# Tuning a minibinder against an acidic leucine-rich nuclear phosphoprotein

The target is a member of the acidic leucine-rich nuclear phosphoprotein 32 family from Euteleostomi, possibly just one domain of it. The site lies near its N-terminus, along a beta strand and the loops on either side.

Target sequence: AEFVNLEFLSLINVGLISVSNLPKLPKLKKLELSDNRICGGLDMLAEKLPNLTHLNLSGNKLKDISTLEPLKKLECLKSLDLFNCEVTNLNDYRESVFKLLPQLTYLDGYDREDREAPDSDAEVDGVDEEEDDEGESGS

The starting binder, 65 residues long: MKKLKKKTRITLRDDGDSPEDAWEITMEFDAKLSDKEIKKLINSPELKKLPKKKLDGAKIYIEQN

In silico complex, binder last:
Amino acid sequence: AEFVNLEFLSLINVGLISVSNLPKLPKLKKLELSDNRICGGLDMLAEKLPNLTHLNLSGNKLKDISTLEPLKKLECLKSLDLFNCEVTNLNDYRESVFKLLPQLTYLDGYDREDREAPDSDAEVDGVDEEEDDEGESGS
Amino acid sequence: MKKLKKKTRITLRDDGDSPEDAWEITMEFDAKLSDKEIKKLINSPELKKLPKKKLDGAKIYIEQN
């Protein structure tokens, strides 16, 4: 209820094992869960966070590509960070993740062609961002 | 003319005794929140349920525009 307007939530090193206790956060665009103890159970994210575009799970306990399968349902997901998870050590890790998640543009900060993601303010959350809109009149 | 969104950012941080113990919670809203609303969020059961979190000692930073 009080969290319905939340656009960004960061829970760094707070000892999380599960995301099942999250309330519905319909406006949440970015979720940062670095340095927790999450090893799976990501299926609740699509129900709770239908508009999520950025998910950072760096430093968690994810070991297998299959644990990422529920992320397919996050249809707006654009960016995923998995740095320092064991899953990043798998052969063909990047190819496997991009194949599993065709909606994904950036994995660990780089796209399929190894181009670096722009700063995080290039999308919806950019206030006072530089405008390089050539076709839109803000009048 | 560019319209600015009103935002509230609440950060609770504990540096801990070592870097391994440091933790941080940040919440950002697309609205300006009153002091009463902010206190209610900080004391919410959702935050109190988090493991390894003793909010009594956390430093609290509030930024609004």

All structures and outcomes here are computed rather than measured, so real binding may differ.

At the start, the binder's second strand pairs with the target strand through backbone hydrogen bonds from binder Glu24, Thr26 and Glu28. At one end, binder Trp23 lies against target Asn13 and Val14. At the other, binder Met27, Leu41, Ser44 and Glu46 gather around target Phe3. Each mutant is made from the best design so far and compared with it.

## The two ends of the strand pair

After W23T, predicted binding to the target is about the same. The binder's tryptophan touches both Asn13 and Val14 of the target, while the much smaller threonine reaches only Asn13. Elsewhere, binder Leu33 and Leu50 gain contacts as Ser44 and Pro51 lose theirs, so the changes may offset each other. Trp23 stays.

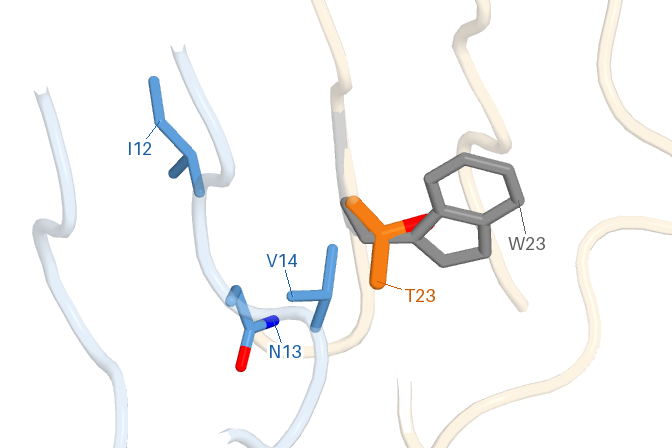
W23T beside target Ile12, Asn13 and Val14, with the old side chain in gray, the new one in orange and target residues in blue. Only one of the repeated predictions is pictured each time, with dashes for its possible hydrogen bonds; only those that persist from model to model count as bonds in the text.

The L41I mutant, in the binder's first helix, is predicted to bind more strongly than the starting design. Leucine touches only target Phe3, whereas isoleucine also reaches Glu2. Binder Phe29 now meets target Phe3 too, and binder Ala31 meets target Asn5. Moving the side chain's branch closer to the backbone may let this corner settle more snugly. The swap is carried forward.

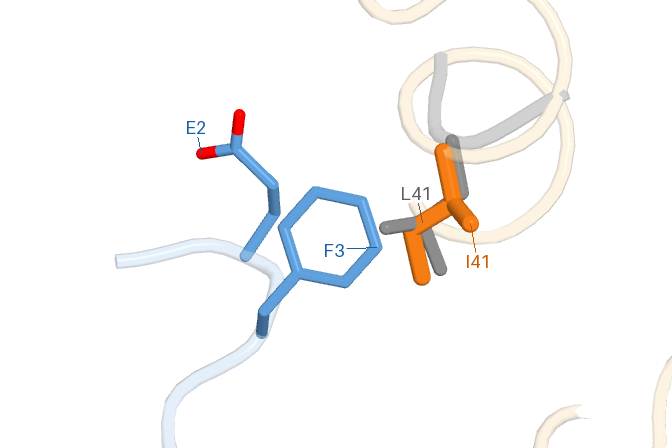
L41I with target Glu2 and Phe3.

The model estimates that D30N, in the loop after the binder's second strand, leaves binding much as it is. Aspartate sits near the like charge of target Glu7. Asparagine replaces that pairing with a hydrogen bond and keeps the backbone bond to target Asn5. The chemistry looks friendlier but brings no clear gain, so the swap is dropped.

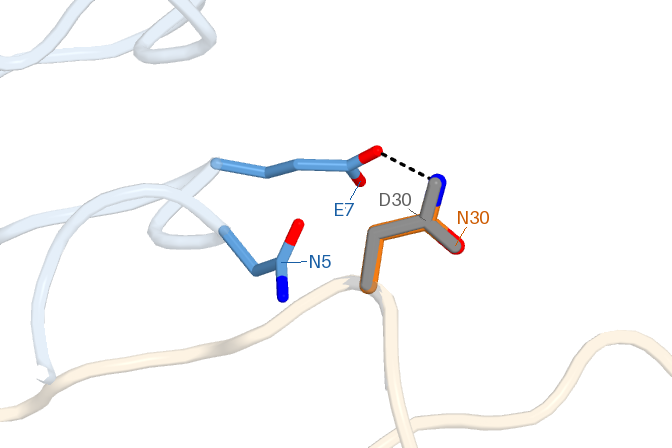
D30N near target Asn5 and Glu7.

Applied together, D30P + P51V are predicted to benefit binding. Proline has no backbone NH to donate, and binder position 30 loses its hydrogen bond to target Asn5. It still rests against Asn5 and Glu7, now without a negative charge. In another binder loop, Val51 touches target Val14, where the old proline touched Gly15.

The whole binder also shifts. Its Lys49 and Leu50 reach target Asn21 and its Glu37 approaches target Glu2, while some contacts disappear, including a salt bridge from binder Lys7 to target Glu7. A stiffer loop, new hydrophobic packing or the shift itself could be helping, and neither swap can take the credit alone. Both join L41I in the best design so far.

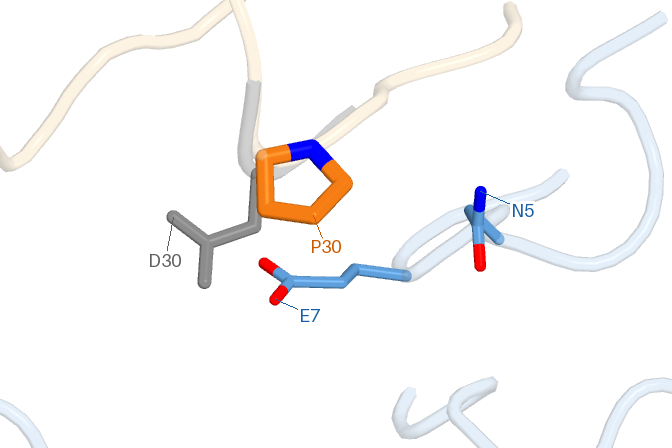
D30P with target Asn5 and Glu7, the old binder overlaid on the new pose.

## The binder's N-terminus and the target's flanking loops

Binding after M1Q is expected to be essentially unchanged. Neither methionine nor glutamine makes a lasting contact with the target from the binder's first position, so the added polarity probably has nothing to act on. Met1 stays.

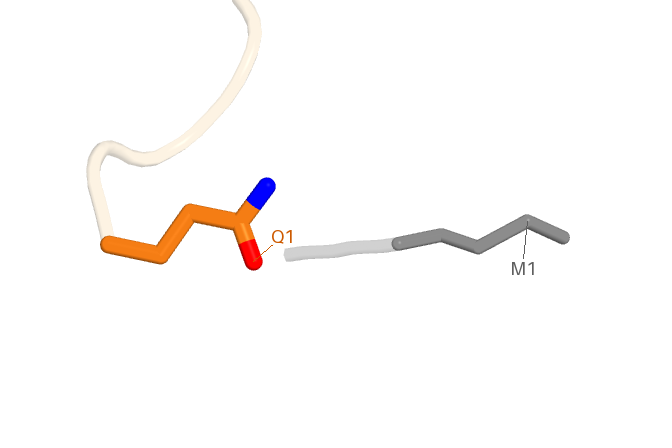
M1Q, with the old binder overlaid on the new pose and no target residue near enough to draw.

With W23F + E37Q, the binder is modelled to bind about as strongly as the best design so far. Phenylalanine covers target Asn13 and Val14 as tryptophan does. In the first helix, glutamine removes a like charge next to target Glu2, then touches and hydrogen bonds to that residue. The contacts do not explain why this tidier arrangement gains nothing. Neither swap is kept.

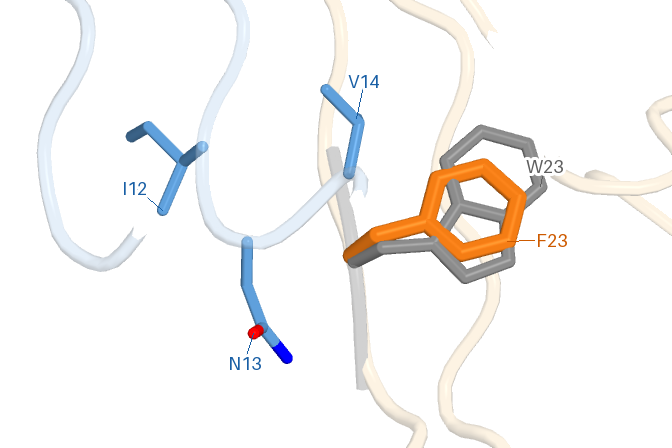
W23F beside target Ile12, Asn13 and Val14.

The model estimates that I41L, which restores the original leucine, makes little difference to binding. Here isoleucine touches only target Phe3, and it is leucine that also reaches Glu2. Binder Leu33 and Glu37 pick up target Ala1, and binder Leu47 meets Phe3. Isoleucine's earlier advantage therefore seems to depend on the surrounding sequence and pose. Ile41 remains.

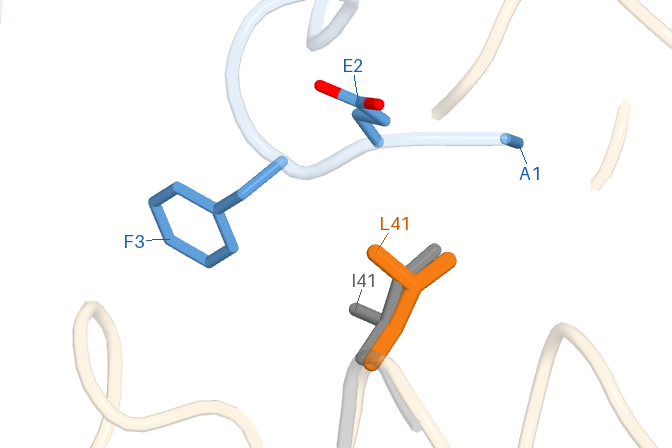
I41L with target Ala1, Glu2 and Phe3.

## In and around the second helix

In the binder's second helix, K49E is predicted to be neutral for binding. Both residues hydrogen bond to target Asn21 through their backbone, and glutamate also leans against it. A main-chain bond can survive a reversal of side-chain charge, which probably explains the tolerance. Lys49 is retained.

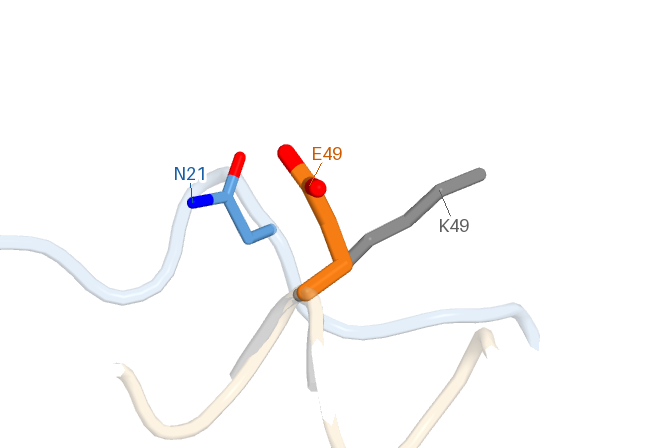
K49E next to target Asn21.

After K52R, computed binding stays about level. This binder loop lysine only grazes target Val14, and arginine finds no stable partner. The positive charge is preserved at a position that appears to contribute little, and the swap is set aside.

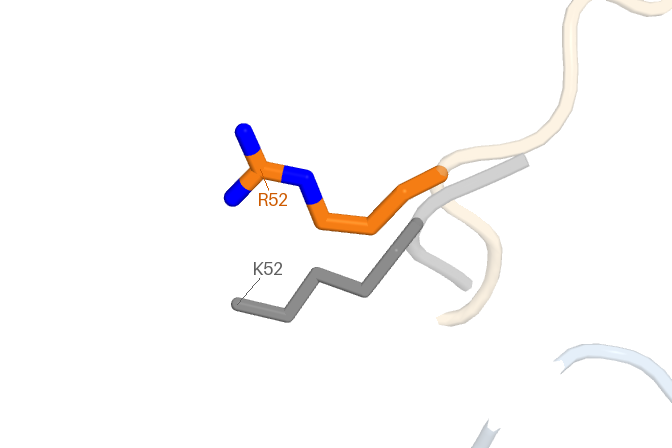
K52R, with no target residue close enough to show.

The S44Y mutant is predicted to bind more weakly than the best design so far. Serine, in the loop between the binder's helices, just brushes target Phe3, while tyrosine packs against it. Two aromatic rings in contact usually look attractive, so the contact alone does not explain the loss. The bulky ring may be awkward to fit where several binder residues already surround Phe3. Ser44 stays.

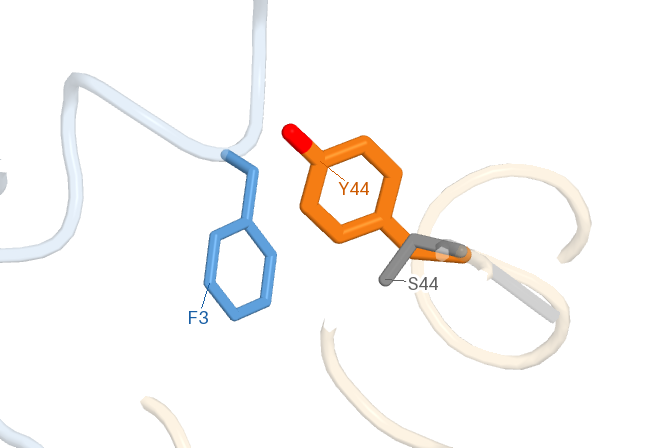
S44Y with target Phe3.

## The target's acidic patches

The model estimates that K5E + D21E has no real effect on binding. Binder Lys5 makes only glancing contact with Gly126 and Glu130 in the target's acidic tail, and glutamate there holds no steady contact. Binder position 21 skims target Asn13 with either acid. Both loop positions look peripheral, and neither swap is adopted.

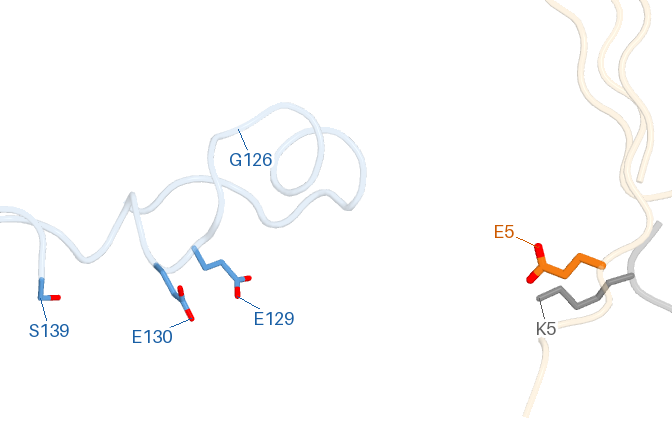
K5E with target Gly126, Glu129, Glu130 and Ser139.

Applied to this binder, I41K is predicted to be neutral for binding. Lysine gives up the hydrophobic contact with target Phe3 and turns to Glu2, forming a salt bridge and a hydrogen bond to its backbone. Binder Lys40 also forms a salt bridge with Glu2. These polar contacts plausibly make up for the lost packing, giving the position two workable chemistries. Ile41 is kept.

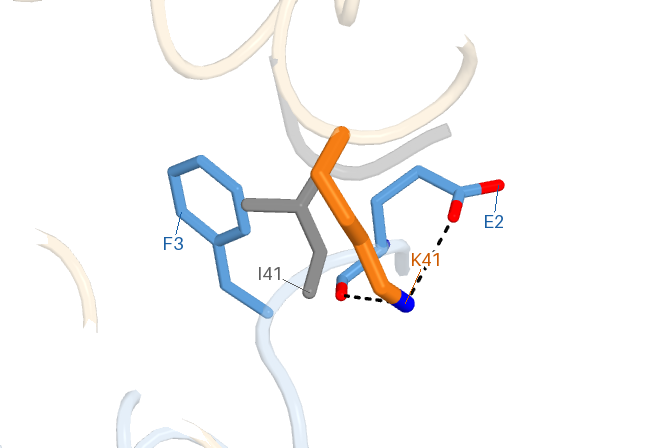
I41K beside target Glu2 and Phe3.

Binding after E24N + P30R is predicted to be reduced. Binder position 24 keeps its backbone bond to target Ile12. Arg30 gains a salt bridge with target Glu7 but loses proline's contact with Asn5. The loop may miss proline's rigidity, or asparagine may suit the strand less well than glutamate, and this mutant cannot separate the two. Both swaps are discarded.

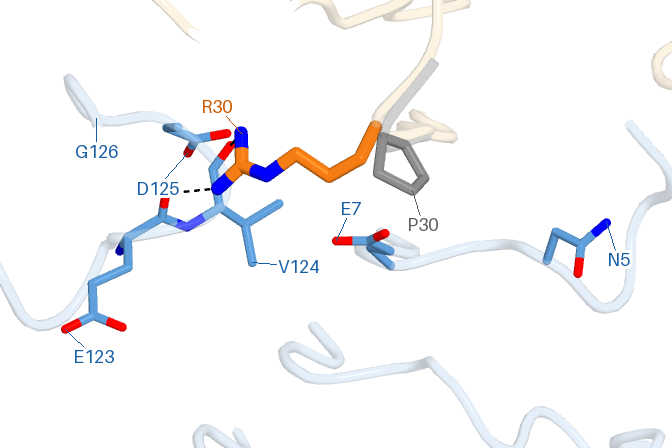
P30R with target Asn5, Glu7, Glu123, Val124, Asp125 and Gly126.

## The outer loops and the strand's aromatic corner

The L4S + K52Q mutant is expected to bind about as well as the best design so far. Binder position 4 has no consistent target contact as leucine or serine. Position 52 trades a faint touch on target Val14 for an equally faint one on Asn21. Little changes at the interface, and the pair is not kept.

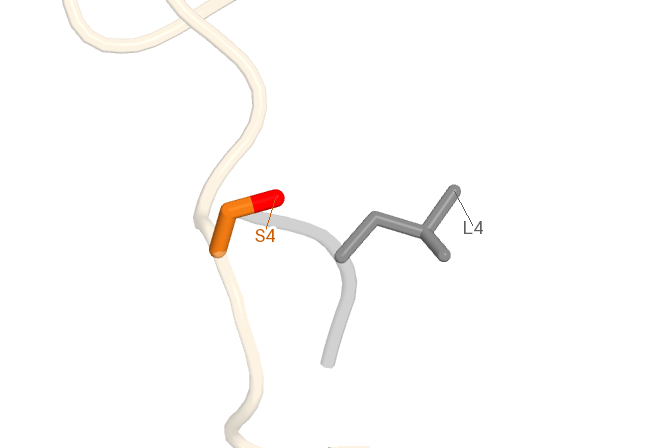
L4S, with the old binder overlaid on the new pose and no target residue within drawing range.

The model estimates that F29A, at the end of the binder's second strand, leaves binding about the same. Phenylalanine touches target Glu2, Phe3, Asn5 and Leu6, whereas alanine scarcely reaches the last two. Binder Leu47 gains contact with Phe3, and binder Lys5 forms a salt bridge with target Asp128, which may compensate. A well-connected side chain is not necessarily an essential one. Phe29 stays.

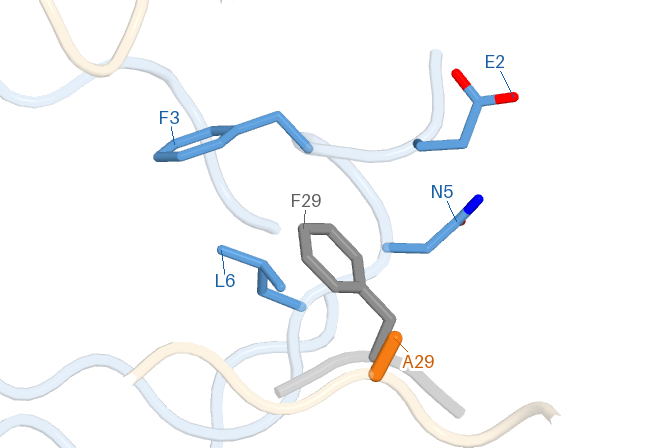
F29A with target Glu2, Phe3, Asn5 and Leu6.

On its own, K52Q is predicted to be neutral for binding. Lysine's light brush with target Val14 disappears, and glutamine makes no lasting contact in its place. This suggests that the binder does not need a positive charge here. The swap is not carried forward.

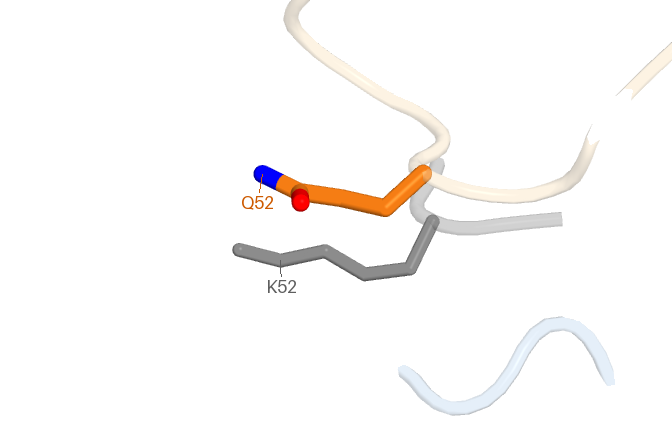
K52Q, with no target residue near enough to appear.

After L4S alone, predicted binding is again about unchanged. Neither the hydrophobic leucine nor the small polar serine engages the target steadily. Since K52Q is also neutral alone, the double mutant is unlikely to conceal opposing effects. Leu4 remains.

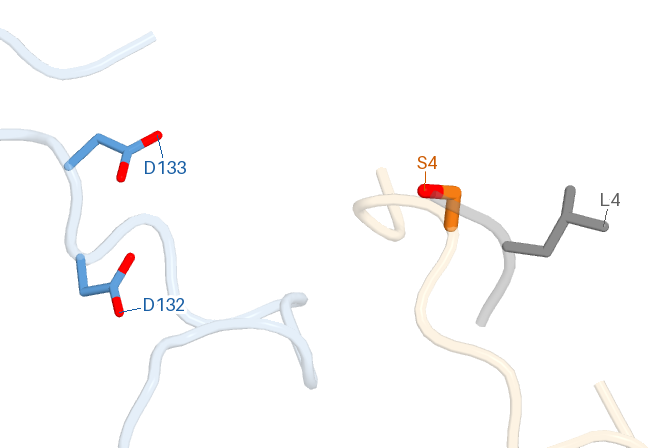
L4S with target Asp132 and Asp133.

## The whole interface

The best design overall carries D30P + L41I + P51V. It is predicted to bind far better than the start, with a confidently modelled interface.

Final sequence: MKKLKKKTRITLRDDGDSPEDAWEITMEFPAKLSDKEIKKIINSPELKKLVKKKLDGAKIYIEQN

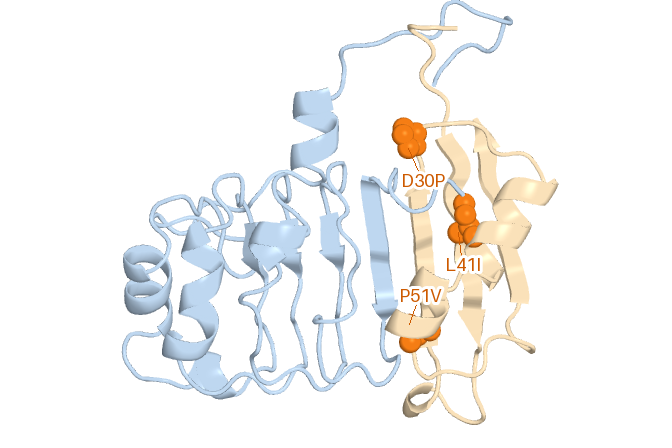
The final complex, with the target in pale blue, the binder in pale orange and side chains that differ from the start as orange spheres.

The predictions favor a binder that pairs a strand with target residues 7 to 12, here through the backbones of Glu24, Thr26 and Glu28. Hydrophobic side chains accompany that pairing, with binder Ile25 on target Leu11 and Val14, and binder Met27 on target Phe3 and Leu6. Neither is swapped, so their importance is inferred from contacts alone.

Around the strand, the favored combination is proline at binder position 30, against target Asn5 and Glu7, with valine at 51, against target Val14. In that pose the second helix reaches target Asn21, Leu22 and Pro23. Isoleucine at binder position 41 helps in the starting pose, but after the shift, leucine or a lysine paired with target Glu2 serves about equally. Binder positions 23 and 29 tolerate smaller side chains, and positions 1, 4, 49 and 52 show no preference among those tried.

The predictions argue against replacing the binder's small Ser44 with tyrosine, and against E24N + P30R as a pair. Both mutants add an appealing contact, yet both are expected to bind more weakly.